The starting design was a nanobody against the carrier domain of chyA, a nonribosomal peptide synthetase from Penicillium rubens.

Target sequence: TPTTQNQRILIQSWAKALGIKSESIMRNDCFFRRGGDSIAAIKMAASLRQQELIISVSDVFKFSTFSDMASVLVKDH

Starting nanobody: QVQLQESGGGLVQAGGSLRLSCAASGSVISLAMTTWYRQAPGKQREWVATMMPNGELIYASSVEGRFTLSRDNAKNTVYLQMNSLKPEDTAVYYCNLAYNLRSYWGQGTQVTVSS

Folding the sequences together gives this model.
């Protein structure tokens, strides 16, 4: 299931990309409203791939809330 | 070093149109990811639209169907055509260019839509 483990990985990737505490990330937060930009999106997608989770950069824009983004992550196998 | 200059902002009545331009120094537009963001007074910055390096165009749901991205590689310029403008589109619009893992921003251009 993409719920708990994918969400834990995604929280850490957001925290790193945005320079914020992982505890401050809320379900309905928007990546770009929390300070994300185009470069942060590129770096986050690459970081997730290293954790075997796939999201395209275009999907980071289209599914930019935490909950929406978590729902579109795909395992890389 | 890439420099960006936005232009085309102004005051327009609701239902009207404006075309924003983002002109880059150097021949980087065809290789870069170009994104428009906007920020209204007292609000956080909001994504508007992105042209991916492969040419894919993606839009925020609030502007899809009304705003259109295009580019002119000979002029190193990306355009944002804004139609059917609403008062809630009022903001400073910023062009961002991501190229070689570096981020470049313009100074912003004001768009004001009166009711």
């Amino acid at each position: 299931t993409p719920t708990t483990q994918n969400q834990r990985i995604l929280i850490q990737s957001w925290a790193k990309a945005l320079g914020i505490k992982s505890e401050s990330i809320m379900r309905n937060d928007c990546f770009f409203r929390r300070g994300g930009d185009s470069i942060a999106a590129i770096k986050m997608a690459a970081s997730l791939r290293q954790q075997e989770l796939i999201i395209s950069v275009s999907d980071v824009f289209k599914f930019s809330t935490f909950s929406d983004m978590a729902s579109v992550l795909v395992k890389d196998h | 070093q890439v420099q960006l200059q936005e232009s085309g902002g102004g005051l327009v009545q609701a239902g009207g149109s404006l075309r924003l331009s983002c002109a880059a120094s150097g021949s980087v537009i065809s290789l870069a990811m170009t994104t428009w963001y906007r920020q209204a007074p007292g609000k956080q910055r909001e994504w508007v639209a992105t042209m991916m390096p492969n040419g894919e165009l993606i839009y925020a749901s609030s502007v899809e169907g009304r705003f259109t991205l295009s580019r002119d590689n000979a002029k190193n310029t990306v355009y944002l055509q804004m139609n059917s403008l609403k008062p809630e589109d009022t903001a400073v619009y910023y062009c961002n260019l991501a190229y070689n893992l570096r981020s470049y921003w313009g100074q912003g251009t004001q768009v004001t839509v009166s009711s």

Numbering runs sequentially along each chain, not by an antibody scheme. The binder's T35, Y37 and N96 hydrogen-bonded to target S38, while its Q44 and R45 bonded to the backbone of target R33 and G36. Binder M33, W47, M52 and I58 covered a largely hydrophobic patch including target F32, I42, V57 and F61. In CDR3, A98 and S103 rested against target I39. All structures and changes in binding described here were computed, not measured.

## Round 1

V28S+E56K+R102E changed V28, which had no steady contact, and E56 and R102, which grazed target S58 and I39. The variant was a poorer predicted binder. The new side chains stayed peripheral, and binder I58 lost its packing against target K62. Repulsion between that lysine and binder K56 may have contributed.

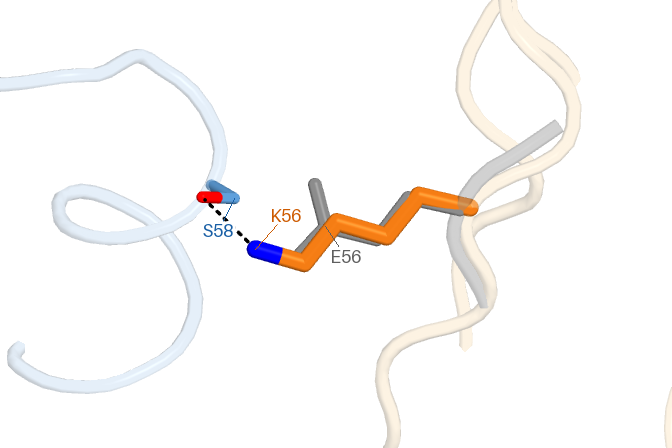
E56K near target S58, with the old side chain gray, the new one orange and target residues blue. Here and below, any dashes link polar atoms that lie close in one sampled model; the discussion ignores those that don't recur across predictions.

## Round 2

In M33I+E56R+A98F, the old methionine had touched target S38, I42, V57 and F61, the glutamate had grazed S58, and the alanine had met I39. A far poorer predicted binder resulted. It could not be placed reliably, so no contacts explain the loss, though phenylalanine may have been too large.

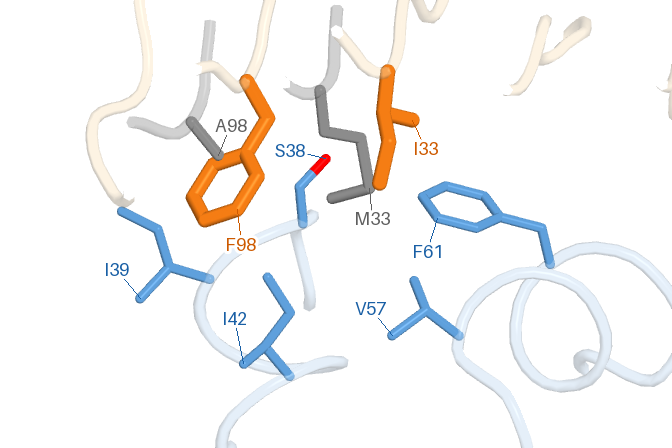
M33I and A98F with target S38, I39, I42, V57 and F61.

## Round 3

E56K+N96D altered the glutamate near target S58 and the asparagine bonded to target S38. This was a poorer predicted binder, even though K56 bonded to target S58 and D96 to target S38. Possibly each new charge sat too near a like one, target K62 or D37.

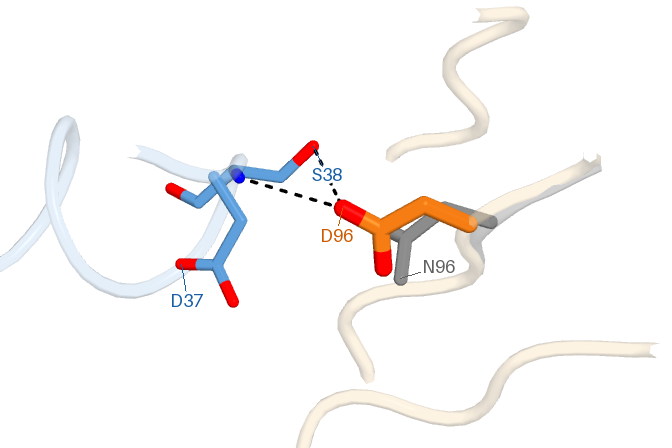
N96D beside target D37 and S38.

## Round 4

S103G removed a CDR3 side chain that lay against target I39. It gave a better predicted binder and became the best design so far. Glycine only brushed that residue, so the gain may reflect backbone freedom or the removal of a hydroxyl from a hydrophobic surface.

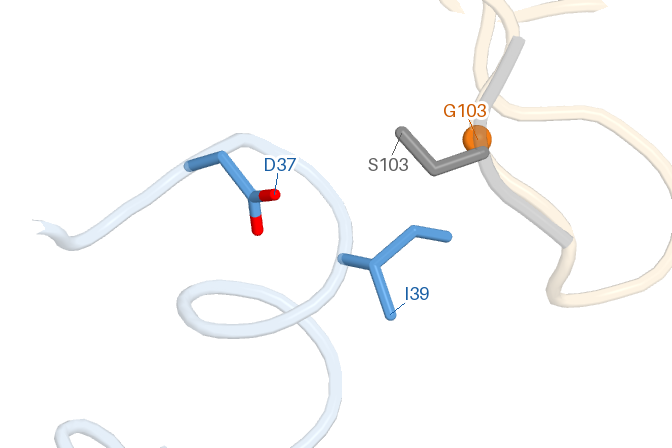
S103G near target D37 and I39.

## Round 5

M33I+T34I+T50P replaced the methionine on the hydrophobic patch, its noncontacting neighbor, and a CDR2 threonine that skimmed target F61. The combination was a better predicted binder, and all three mutations were kept alongside S103G. I33 retained target I42 and V57, while P50 and M52 now packed against target F61. Closer cover of that ring is a plausible reason, although no mutation was isolated.

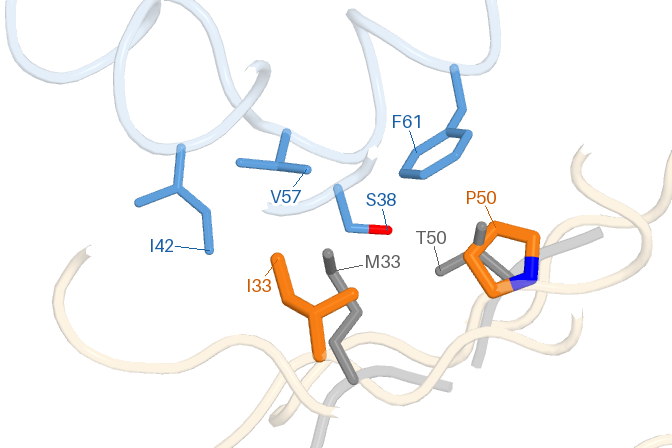
M33I and T50P with target S38, I42, V57 and F61.

## Round 6

T35Y+I58E+A98K changed a hydrogen-bond partner of target S38, an isoleucine lying on target S58, F61 and K62, and an alanine against target S38 and I39. The result was a far poorer predicted binder, with no dependable pose. Added bulk and charges at packed positions probably disrupted the fit.

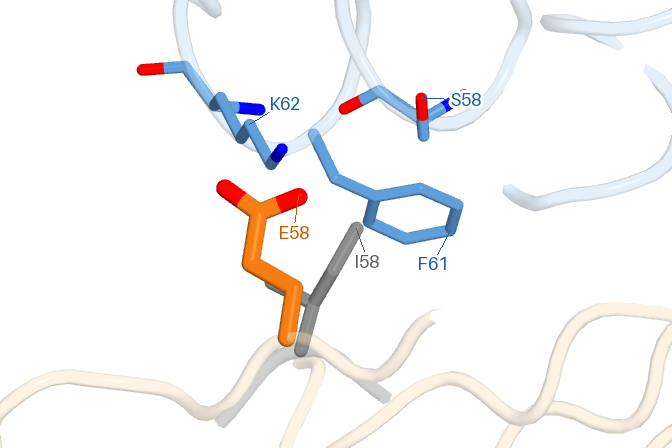
I58E laid onto the earlier design's pose, with target S58, F61 and K62.

## Round 7

L101V shortened a CDR3 residue touching target I42 and K43. The variant was a comparable predicted binder and was not kept. Valine held only target K43, suggesting that the other contact was dispensable.

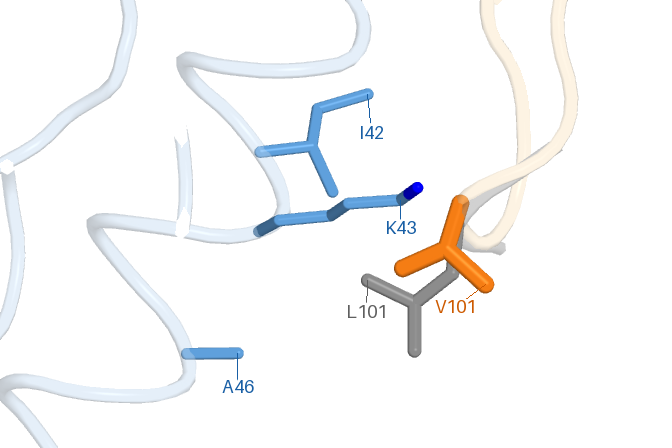
L101V with target I42, K43 and A46.

## Round 8

R102K kept the positive charge of a residue that scarcely reached target I39. It was neither a better nor a poorer predicted binder, so arginine stayed. Lysine made the same marginal contact, as would suit an exposed position.

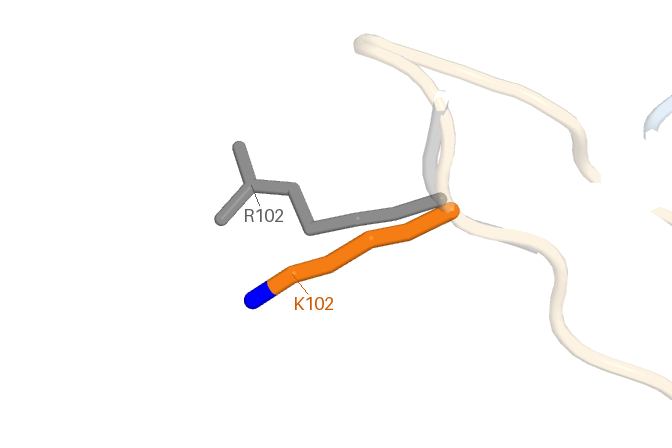
R102K, with no target residue close enough to draw.

## Round 9

N96P replaced an asparagine that by now only grazed target S38. This one mutation made a far poorer predicted binder. Proline had no steady contact, binder A98 lost target S38, and binder W105 lost target D37. Proline, rigid and lacking an amide hydrogen, may have distorted the base of CDR3.

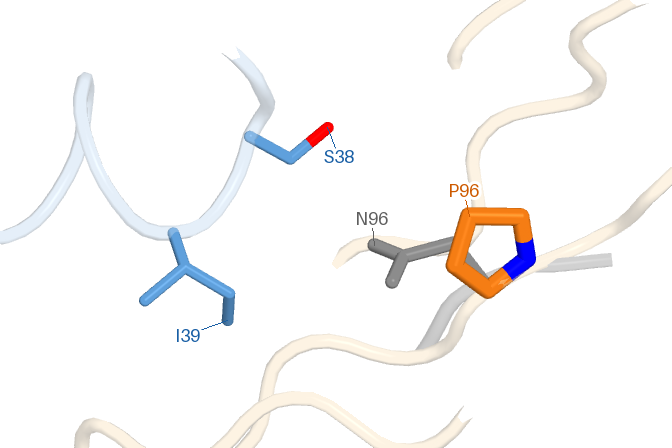
N96P near target S38 and I39.

## Round 10

I33D+R102K changed the isoleucine on target I42 and V57 and the arginine at the edge of target I39. The pair produced a much poorer predicted binder. The pose shifted, and D33 made no steady contact. Since R102K alone was neutral, a charge facing the hydrophobic patch was the likely cause.

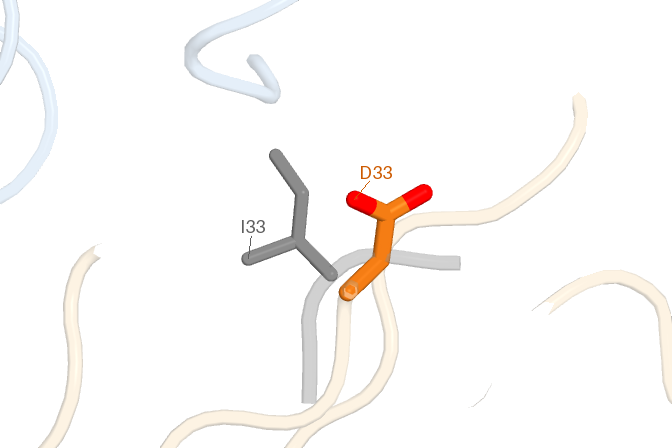
I33D, with the old binder laid onto the new pose and no target residue close enough to draw.

## Round 11

I33V+E56Y+R102A altered the same two residues plus E56, which now hydrogen-bonded to target S58 and formed a salt bridge with target K62. As a predicted binder it was about equal, and it was set aside. V33 kept only target V57, and Y56 packed against target S58. New contacts, including a salt bridge from binder R45 to target D37, may have offset the losses.

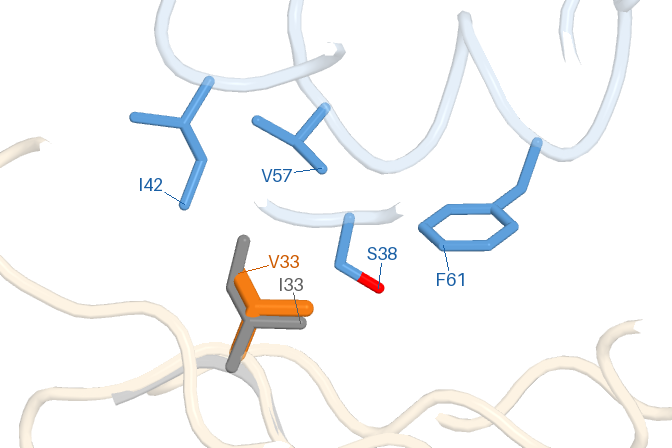
I33V with target S38, I42, V57 and F61.

## Round 12

P50T+L57I reverted the proline on target F61 and changed a CDR2 leucine with no steady contact. This yielded a poorer predicted binder. T50 still met the ring, but binder I33 lost target V57 and binder Y37 lost its bonds to target S38. Proline may therefore help seat the surrounding interface.

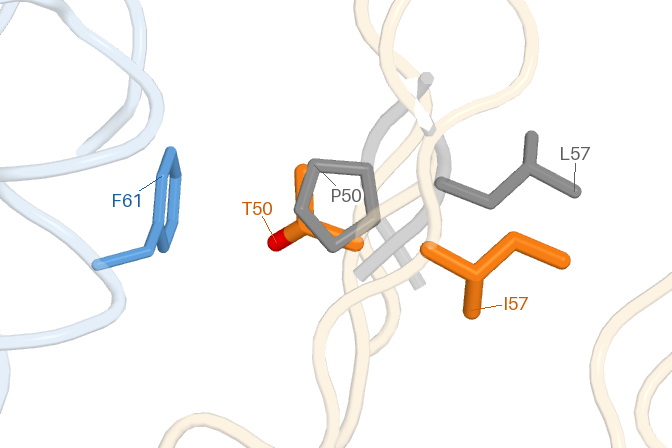
P50T and L57I with target F61.

## Round 13

N96R put a long, charged side chain where asparagine had lightly touched target S38. The variant was a far poorer predicted binder. Arginine gained a salt bridge with target D37, but binder T35 and A98 lost target S38, and binder W105 lost target D37. Its bulk probably displaced these neighbors.

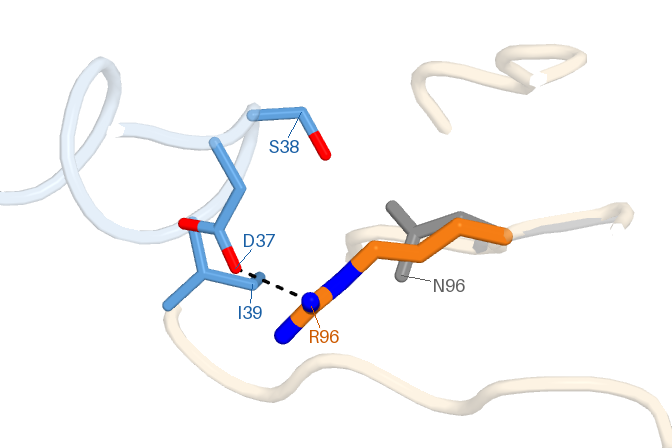
N96R among target D37, S38 and I39.

## Round 14

L57I+R102D changed the noncontacting leucine and the arginine grazing target I39. It was a better predicted binder and became the best design so far. The contacts were unchanged and do not explain the gain, nor can either mutation be credited alone.

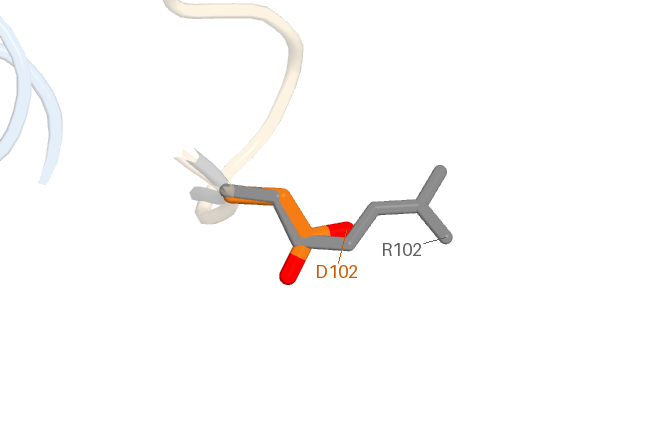
R102D, with no target residue near enough to show.

## Round 15

I34T+P50T+D102R restored three starting residues. I34 had no steady contact, P50 lay on target F61, and D102 skimmed target I39. The reversions made a poorer predicted binder. Although binder R45 gained bonds to the target backbone, I33 again lost target V57 and Y37 its bonds to target S38. This echo of round 12 points to the shared P50T.

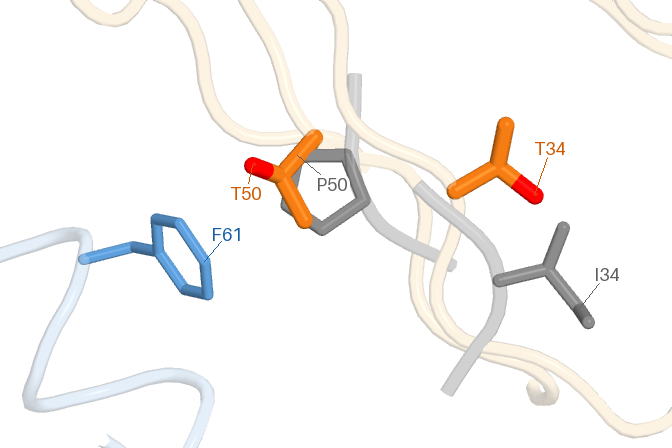
P50T and I34T with target F61.

## Round 16

N96D+A98V changed two residues facing target S38 and I39, the asparagine loosely and the alanine closely. A far poorer predicted binder followed. V98 additionally reached target I42, but binder Q44, L101 and W105 lost packing against target R33, K43 and D37, respectively. Valine may have wedged the surfaces apart, or aspartate may have repelled target D37.

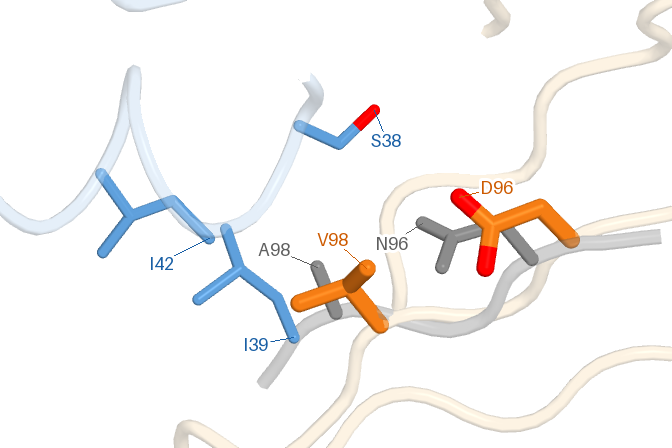
A98V and N96D with target S38, I39 and I42.

## Round 17

N96T+A98V replaced the same pair beside target S38 and I39 without adding charge. It too was a much poorer predicted binder. T96 had no steady contact, and binder Y37 lost its hold on target D37 and S38. Crowding by valine would fit both rounds, but position 96 had also been sensitive on its own.

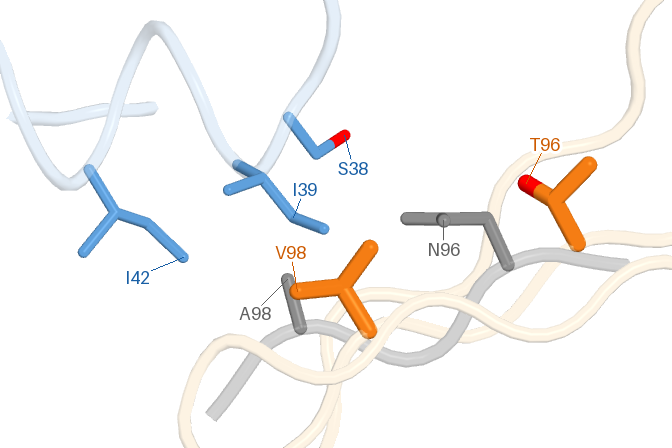
A98V and N96T with target S38, I39 and I42.

## The final design

The best design overall came from round 14 and carried M33I+T34I+T50P+L57I+R102D+S103G. It was a far better predicted binder than the start, with a confidently modelled interface.

Final sequence: QVQLQESGGGLVQAGGSLRLSCAASGSVISLAIITWYRQAPGKQREWVAPMMPNGEIIYASSVEGRFTLSRDNAKNTVYLQMNSLKPEDTAVYYCNLAYNLDGYWGQGTQVTVSS

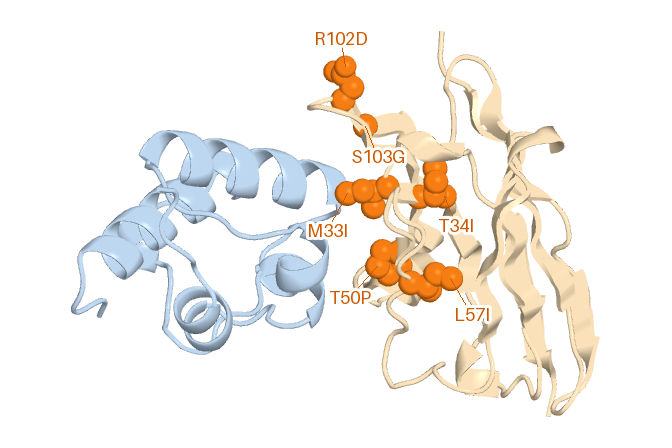
The final complex, with the target pale blue, the binder pale orange and side chains that differ from the start as orange spheres.

The predictions favor a binder that hydrogen-bonds to target S38 through T35 and Y37, with Q44 holding target R33 and W105 against target D37. Over target F32, I42, V57 and F61, they favor hydrophobic side chains: I33, W47, P50 and M52. Binder I58 and E56 add packing and a salt bridge at target K62.

Beside target S38 and I39, the predictions favor asparagine at binder position 96 and small residues at 98 and 103, here alanine and glycine. Binder positions 101 and 102 tolerated conservative swaps. The changes to avoid are aspartate at 33, any of the tested replacements for N96 and, judging from combined mutations, threonine at 50, positive charge at 56 and added bulk at 98.